# Antibody variants against mouse macrophage migration inhibitory factor

The target is mouse macrophage migration inhibitory factor, an inflammatory cytokine. Its site is a largely helical surface bordered by loops, and the binder is an antibody Fv. All structures and binding effects described here come from computation rather than measurement.

Target sequence: PMFIVNTNVPRASVPEGFLSELTQQLAQATGKPAQYIAVHVVPDQLMTFSGTNDPCALCSLHSIGKIGGAQNRNYSKLLCGLLSDRLHISPDRVYINYYDMNAANVGWNGSTFA

Starting design: VH: QVQLVQSGAEVKKPGASVKVSCKASGYTGTYYEINWVRQAPRQGLEWMGMITLSGGITRYAQKFKDRVTMTRDTSTSTVYMELSSLRSEDTAVYYCARTDLLSPIGAPHYWGQGTLVTVSS VL: DIVMTQTPLSLSVTPGQPASISCRSSESLLDKDGDNLLYWYLHKPGQPPQLLIYLGSKRLSGVPDRFSGSGSGTDFTLKISRVEAEDVGVYYCMQDEIEPLTFGGGTKVEIK

Modelled complex:
Amino acid sequence: PMFIVNTNVPRASVPEGFLSELTQQLAQATGKPAQYIAVHVVPDQLMTFSGTNDPCALCSLHSIGKIGGAQNRNYSKLLCGLLSDRLHISPDRVYINYYDMNAANVGWNGSTFA
Amino acid sequence: QVQLVQSGAEVKKPGASVKVSCKASGYTGTYYEINWVRQAPRQGLEWMGMITLSGGITRYAQKFKDRVTMTRDTSTSTVYMELSSLRSEDTAVYYCARTDLLSPIGAPHYWGQGTLVTVSS
Amino acid sequence: DIVMTQTPLSLSVTPGQPASISCRSSESLLDKDGDNLLYWYLHKPGQPPQLLIYLGSKRLSGVPDRFSGSGSGTDFTLKISRVEAEDVGVYYCMQDEIEPLTFGGGTKVEIK
Repeated sequence: PMFIVNTNVPRASVPEGFLSELTQQLAQATGKPAQYIAVHVVPDQLMTFSGTNDPCALCSLHSIGKIGGAQNRNYSKLLCGLLSDRLHISPDRVYINYYDMNAANVGWNGSTFA
Repeated sequence: QVQLVQSGAEVKKPGASVKVSCKASGYTGTYYEINWVRQAPRQGLEWMGMITLSGGITRYAQKFKDRVTMTRDTSTSTVYMELSSLRSEDTAVYYCARTDLLSPIGAPHYWGQGTLVTVSS
Repeated sequence: DIVMTQTPLSLSVTPGQPASISCRSSESLLDKDGDNLLYWYLHKPGQPPQLLIYLGSKRLSGVPDRFSGSGSGTDFTLKISRVEAEDVGVYYCMQDEIEPLTFGGGTKVEIK
């Protein structure tokens, strides 16, 4: 799985260990091994949400399976909670797009997961 | 062992508000939600809404949306459910129930003992 | 809202005999990964509800193996292979595929 956070929160405000925490929590929530999880936090971005530049985030989660209605509701609670607690972003200023990937369309180590 | 302890029984008049507390012990993390479920006399179980400890995210059933407020205090691991503009049909046992966000179970697993709220003239 | 319909409304069972409870949902509870977001609870008098079966068929740790859940999509069954005195109470099915969470009307199980 790959999780990406684009945010206008400054780099200095991203706590040490945030990426490790995201990796650990995503491994538990998805049931995927932590060694196959990649996390990318992109701070200092020029962004608005609802027409204001208060703290916000635009996120994506890509996974081969483990994407679905009830699962995504659970991910939204978990990830918005982490973004609120660690980056001080209000949950109503976060979008997360969920992508269910075909294994043939994910490359790793010179091959695909097909 | 996870335990949820609720505040004691309440008697209220129509039009009043009630605030029920639910305190979690035996787990120090914040990766869970507390659901509120009620049971009126001789009726089934009815979901009212939920609040997450982390982030304070709330979702309310449409029936209660204008009358219910859920809050939490992360320092004491306590959540509160407040129901306003009480009517006699709000007489029920109110349960808090915990769903762990990192668990594969995906549903309320640990339940409080229940709080009887009686609304009468 | 997804409507959950349980039958029968009550059962009177001789100790040691099997019991079967049906739950039907108004919409499919099957997710994209093949899991059914259907749950069974037992509510004993004077106690809070307790979870028995999650995801249609998985027994919670500590639940006796005489309890089994089966079914898929819209039709689900809870079976008790040999009913014991401690199994008395009201059984509820519950779904979490679509918010709001909804419960069946309950099935009261008694020993006769």

Numbering is sequential along each chain. Binder residues are labelled heavy-chain or light-chain, and unlabelled residues belong to the target. Each design is compared with the working design, the best so far.

## Heavy-chain leucine 102 to threonine

Built from the starting design, this threonine variant is the stronger predicted binder and becomes the working design. The CDR-H3 leucine lies against target Gln25, Gln28 and Leu78. Threonine trades Gln25 for Ala29 and adds a hydrogen bond to Gln28, suggesting that a small, branched, polar residue suits this partly polar patch.

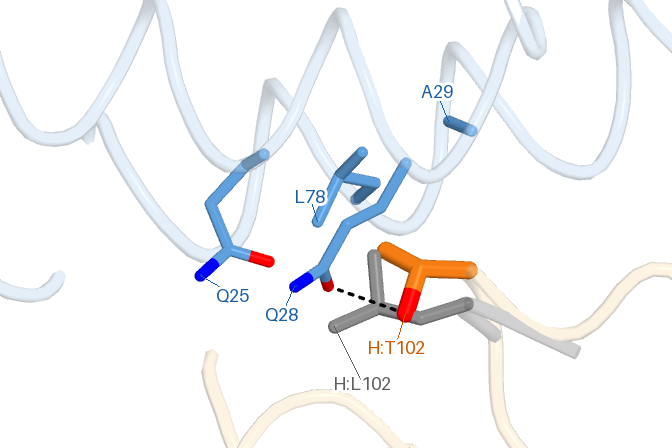
Heavy-chain leucine 102 (gray) to threonine (orange), with target Gln25, Gln28, Ala29 and Leu78 (blue). These views use one predicted model apiece and draw its polar contacts as dashes; the text follows the consensus of the predictions, so the two can differ.

## Heavy-chain proline 104 to glutamine and glycine 106 to tyrosine

With these CDR-H3 mutations, predicted binding holds steady, and neither is kept. Glutamine hydrogen-bonds to the Gln28 backbone, and tyrosine covers Ala70, Gln71 and Asn74, where the original residues make little contact. Light-chain Asp33 loses its bond to Gln71, which may offset the gains.

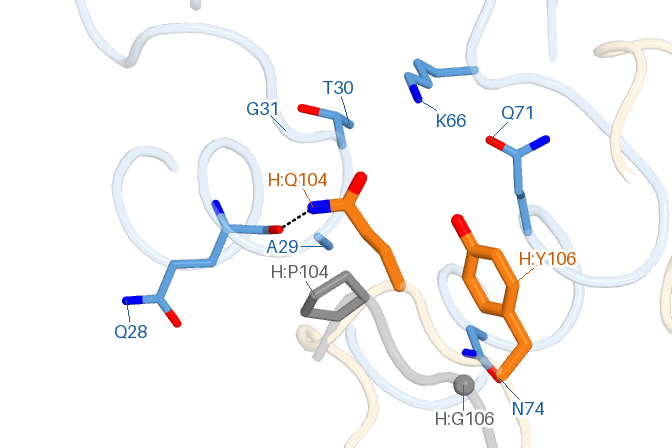
Heavy-chain proline 104 to glutamine and glycine 106 to tyrosine, near target Gln28, Ala29, Gln71 and Asn74.

## Light-chain leucine 37 to phenylalanine

Modelled binding after this CDR-L1 mutation is about the same, so leucine stays. Both hydrophobic side chains rest on Ala70, and the larger ring finds no additional partner.

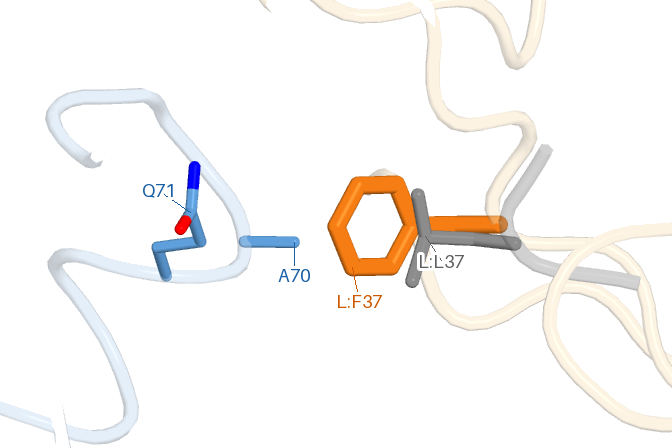
Light-chain leucine 37 to phenylalanine, beside target Ala70 and Gln71.

## Heavy-chain glycine 55 to serine and threonine 102 to histidine

Swapped into the working design, this pair greatly impairs predicted binding and is dropped. Histidine loses threonine's Gln28 hydrogen bond and Leu78 contact. The CDR-H2 serine only grazes the target, while neighbouring heavy-chain Ser54 loses its bonds to Gly81 and Asp85. Either mutation could be responsible.

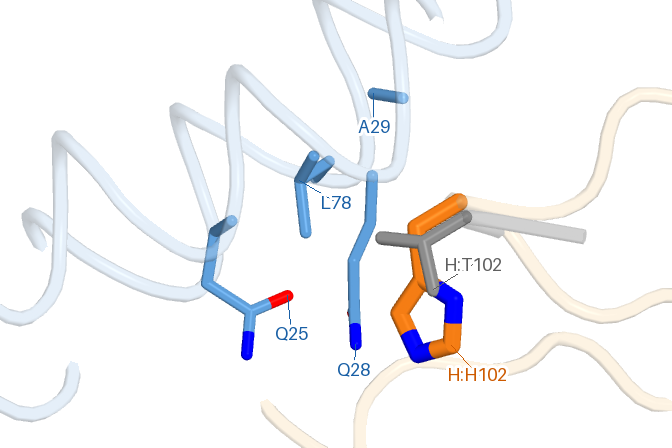
Heavy-chain threonine 102 to histidine, with target Gln25, Gln28, Ala29 and Leu78.

## Light-chain aspartate 96 to serine

This CDR-L3 variant is predicted to be neither stronger nor weaker and is set aside. Serine keeps the backbone hydrogen bond to Arg73 but gives up the salt bridge. Light-chain Glu99 pairs with Arg73 instead, probably compensating.

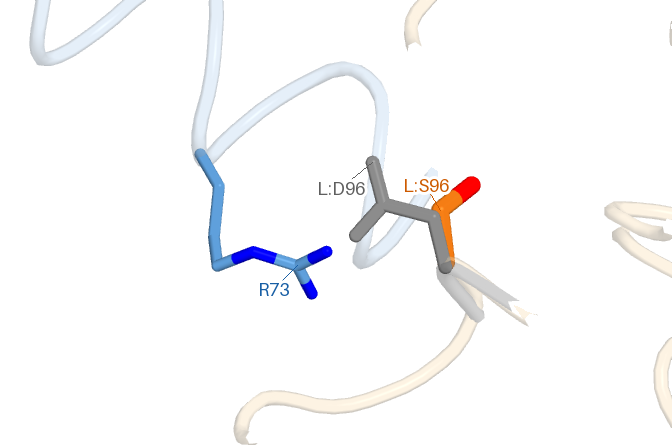
Light-chain aspartate 96 to serine, beside target Arg73.

## Heavy-chain serine 54 to tyrosine

With tyrosine at this CDR-H2 position, computed binding weakens sharply, so serine stays. Serine hydrogen-bonds to Asp85 and the Gly81 backbone, whereas tyrosine merely brushes both. The ring is probably too bulky to place its hydroxyl so close to the helix.

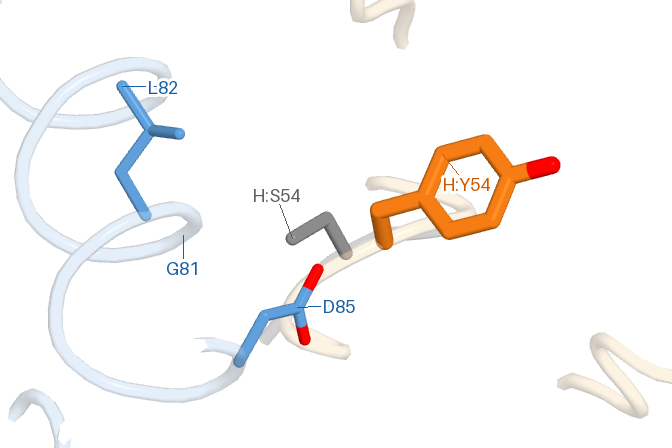
Heavy-chain serine 54 to tyrosine, with target Gly81, Leu82 and Asp85.

## Heavy-chain threonine 102 to histidine and light-chain lysine 32 to histidine

Predicted binding after these two mutations is far weaker, and both are discarded. Heavy-chain His102 hydrogen-bonds to Gln25 and Gln28 but loses Leu78, while the CDR-L1 mutation removes a salt bridge to Asp100. Both designs containing heavy-chain His102 fare badly, which casts suspicion on it without isolating its effect.

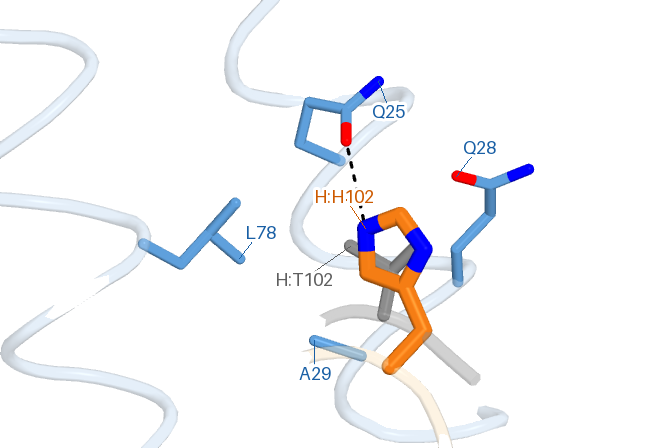
Heavy-chain threonine 102 to histidine, near target Gln25, Gln28, Ala29 and Leu78.

## Heavy-chain glycine 29 to serine and proline 104 to glutamine, with light-chain leucine 37 to phenylalanine

Together, these mutations slightly boost predicted binding, and all are carried forward. Glutamine, unlike proline, hydrogen-bonds to the backbones of Gln28 and Ala29. Phenylalanine preserves the Ala70 contact, and the CDR-H1 serine makes no lasting contact. The new bonds may help, but no mutation can be credited alone.

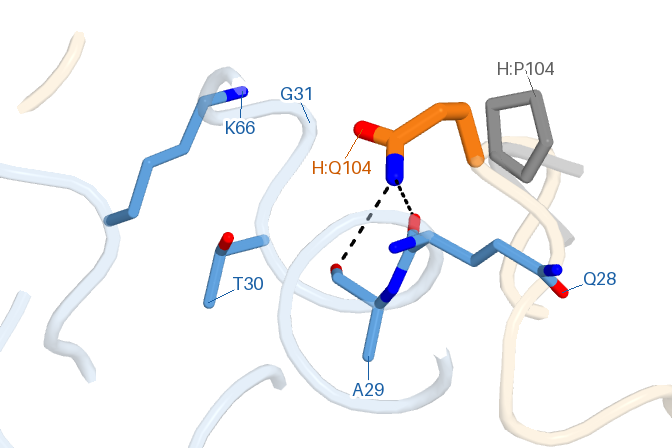
Heavy-chain proline 104 to glutamine, near target Gln28, Ala29 and Thr30.

## Heavy-chain tyrosine 31 to threonine and light-chain isoleucine 98 to tryptophan

This double variant is the weaker predicted binder and is not kept. The CDR-H1 tyrosine spans Gln25, Leu78, Gly81 and Leu82, whereas threonine reaches only Leu78. Tryptophan, like isoleucine, scarcely meets Arg73, so lost aromatic packing seems the likelier cause.

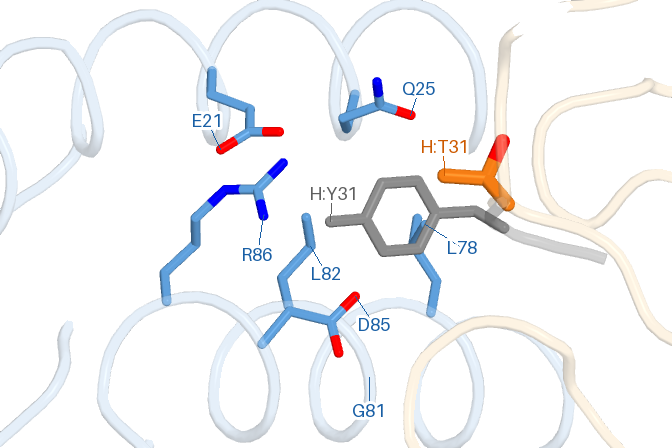
Heavy-chain tyrosine 31 to threonine, with target Gln25, Leu78, Gly81 and Leu82.

## Light-chain aspartate 96 to serine and isoleucine 98 to glutamate

With this CDR-L3 pair, modelled binding improves slightly, and both join the working design. The Arg73 salt bridge again passes to light-chain Glu99. The new glutamate has as little contact as isoleucine, but it may help by restoring negative charge near Arg73, since the serine alone is neutral in an earlier background.

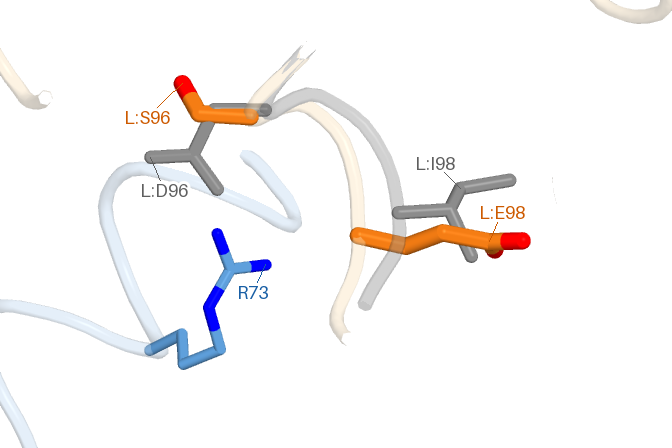
Light-chain aspartate 96 to serine and isoleucine 98 to glutamate, beside target Arg73.

## Light-chain lysine 32 to serine

Computed binding after this mutation is essentially unchanged, and lysine stays. Serine forfeits the salt bridge to Asp100 and only skims that residue and Ile67, implying that the bridge contributes little overall.

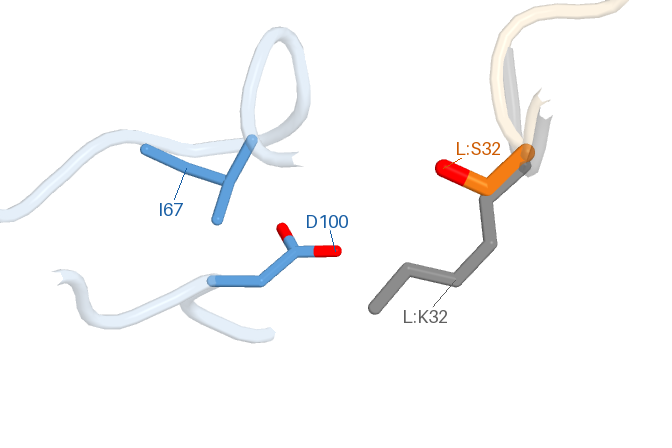
Light-chain lysine 32 to serine, with target Ile67 and Asp100.

## Heavy-chain histidine 109 to glutamine

Placed in the working design, glutamine does not appreciably alter predicted binding and is not adopted. Neither residue engages the target steadily from this CDR-H3 position.

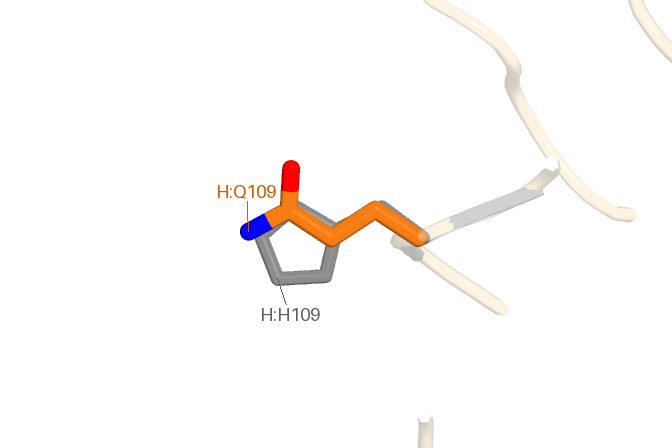
Heavy-chain histidine 109 to glutamine, with no target residue close enough to show.

## Light-chain glutamate 98 to proline

The proline variant is expected to bind more weakly, so glutamate stays. Little direct contact is at stake, but adjacent light-chain Glu97 loses its backbone hydrogen bond to Arg73. Proline's rigid ring may reshape the loop.

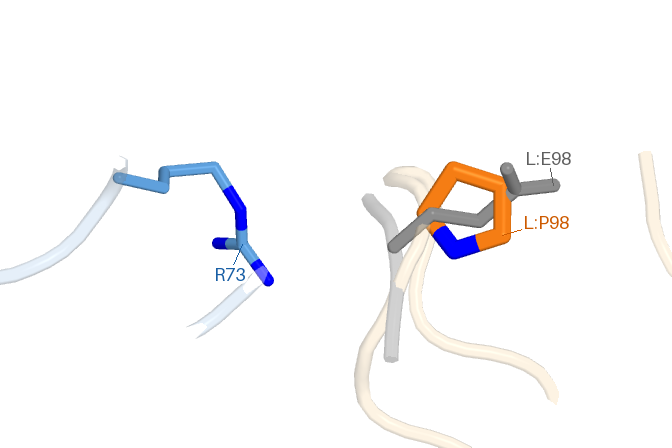
Light-chain glutamate 98 to proline, near target Arg73.

## Heavy-chain threonine 102 to serine, with light-chain aspartate 33 to leucine and phenylalanine 37 to leucine

With these mutations, predicted binding weakens, and none is kept. Serine, lacking threonine's methyl group, loses Leu78 and shifts its hydrogen bond from Gln28 to Gln25. Light-chain Leu33 replaces hydrogen bonds to Gln71 and the Lys66 backbone with packing, while light-chain Leu37 still meets Ala70. Heavy-chain Gln104 also loses its bonds, so the cost may be shared.

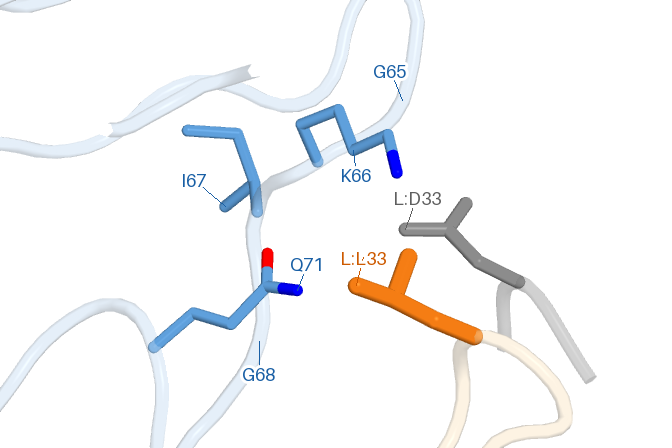
Light-chain aspartate 33 to leucine, with target Lys66, Ile67 and Gln71.

## Heavy-chain threonine 99 to glutamate and proline 108 to methionine

Modelled binding after these CDR-H3 mutations is slightly weaker, and both are dropped. Neither original residue holds a target contact. Glutamate gains a hydrogen bond to Asn74 and methionine gains nothing, so their own contacts do not explain the decline.

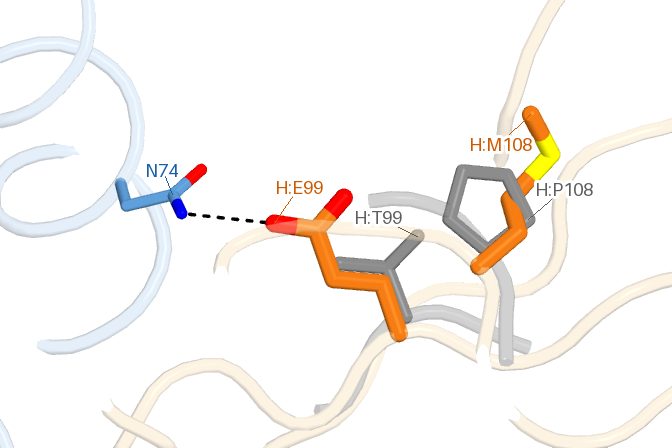
Heavy-chain threonine 99 to glutamate and proline 108 to methionine, with target Asn74.

## Heavy-chain tyrosine 31 to arginine and proline 108 to methionine, with light-chain lysine 32 to serine

Introduced together, these mutations impair predicted binding and are not retained. Arginine forms salt bridges with Glu21 and Asp85, but loses tyrosine's Gln25 contact and sits near the like-charged Arg86. Serine exchanges the Asp100 bridge for a bond to the Ile67 backbone and is neutral alone. Arginine is therefore a plausible cause, although methionine, without target contact, could act indirectly.

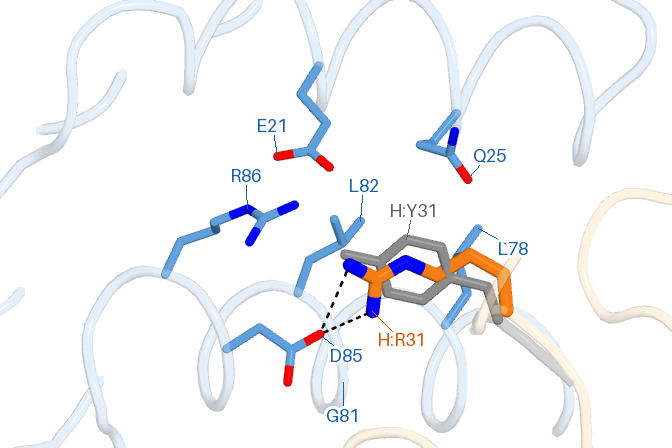
Heavy-chain tyrosine 31 to arginine, with target Glu21, Gln25, Asp85 and Arg86.

## The combined mutations

The best design overall carries heavy-chain Ser29, Thr102 and Gln104 with light-chain Phe37, Ser96 and Glu98. Its interface is confidently modelled, and its predicted binding is far stronger than the starting design's.

Final design: VH: QVQLVQSGAEVKKPGASVKVSCKASGYTSTYYEINWVRQAPRQGLEWMGMITLSGGITRYAQKFKDRVTMTRDTSTSTVYMELSSLRSEDTAVYYCARTDLTSQIGAPHYWGQGTLVTVSS VL: DIVMTQTPLSLSVTPGQPASISCRSSESLLDKDGDNFLYWYLHKPGQPPQLLIYLGSKRLSGVPDRFSGSGSGTDFTLKISRVEAEDVGVYYCMQSEEEPLTFGGGTKVEIK

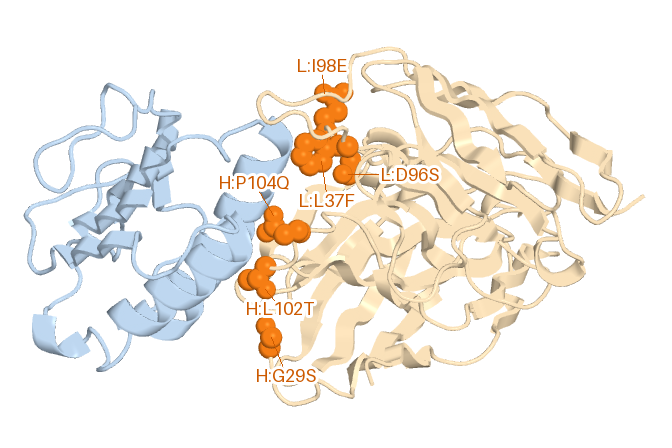
The final complex, with the target pale blue, the binder pale orange and mutated side chains as orange spheres.

## What the predictions favor

On the heavy chain, the predictions favor a small, branched hydroxyl residue at position 102 to reach both Gln28 and Leu78, an aromatic ring at 31 across Gln25, Leu78 and Leu82, and a small hydrogen-bond donor at 54 beside Asp85. Heavy-chain Gln104 may add useful bonds to the target backbone. Heavy-chain Glu33, Met50, Thr52 and Leu101 surround Lys77, although no design varies them.

On the light chain, they favor an acidic CDR-L3 whose backbone can bond to Arg73, and probably a polar residue at position 33 facing Lys66 and Gln71. Light-chain positions 32 and 37 are more tolerant.

The predictions argue against tyrosine at heavy-chain 54 and proline at light-chain 98. Less certainly, because the evidence comes from combined mutations, they also disfavor histidine or serine at heavy-chain 102 and threonine or arginine at heavy-chain 31.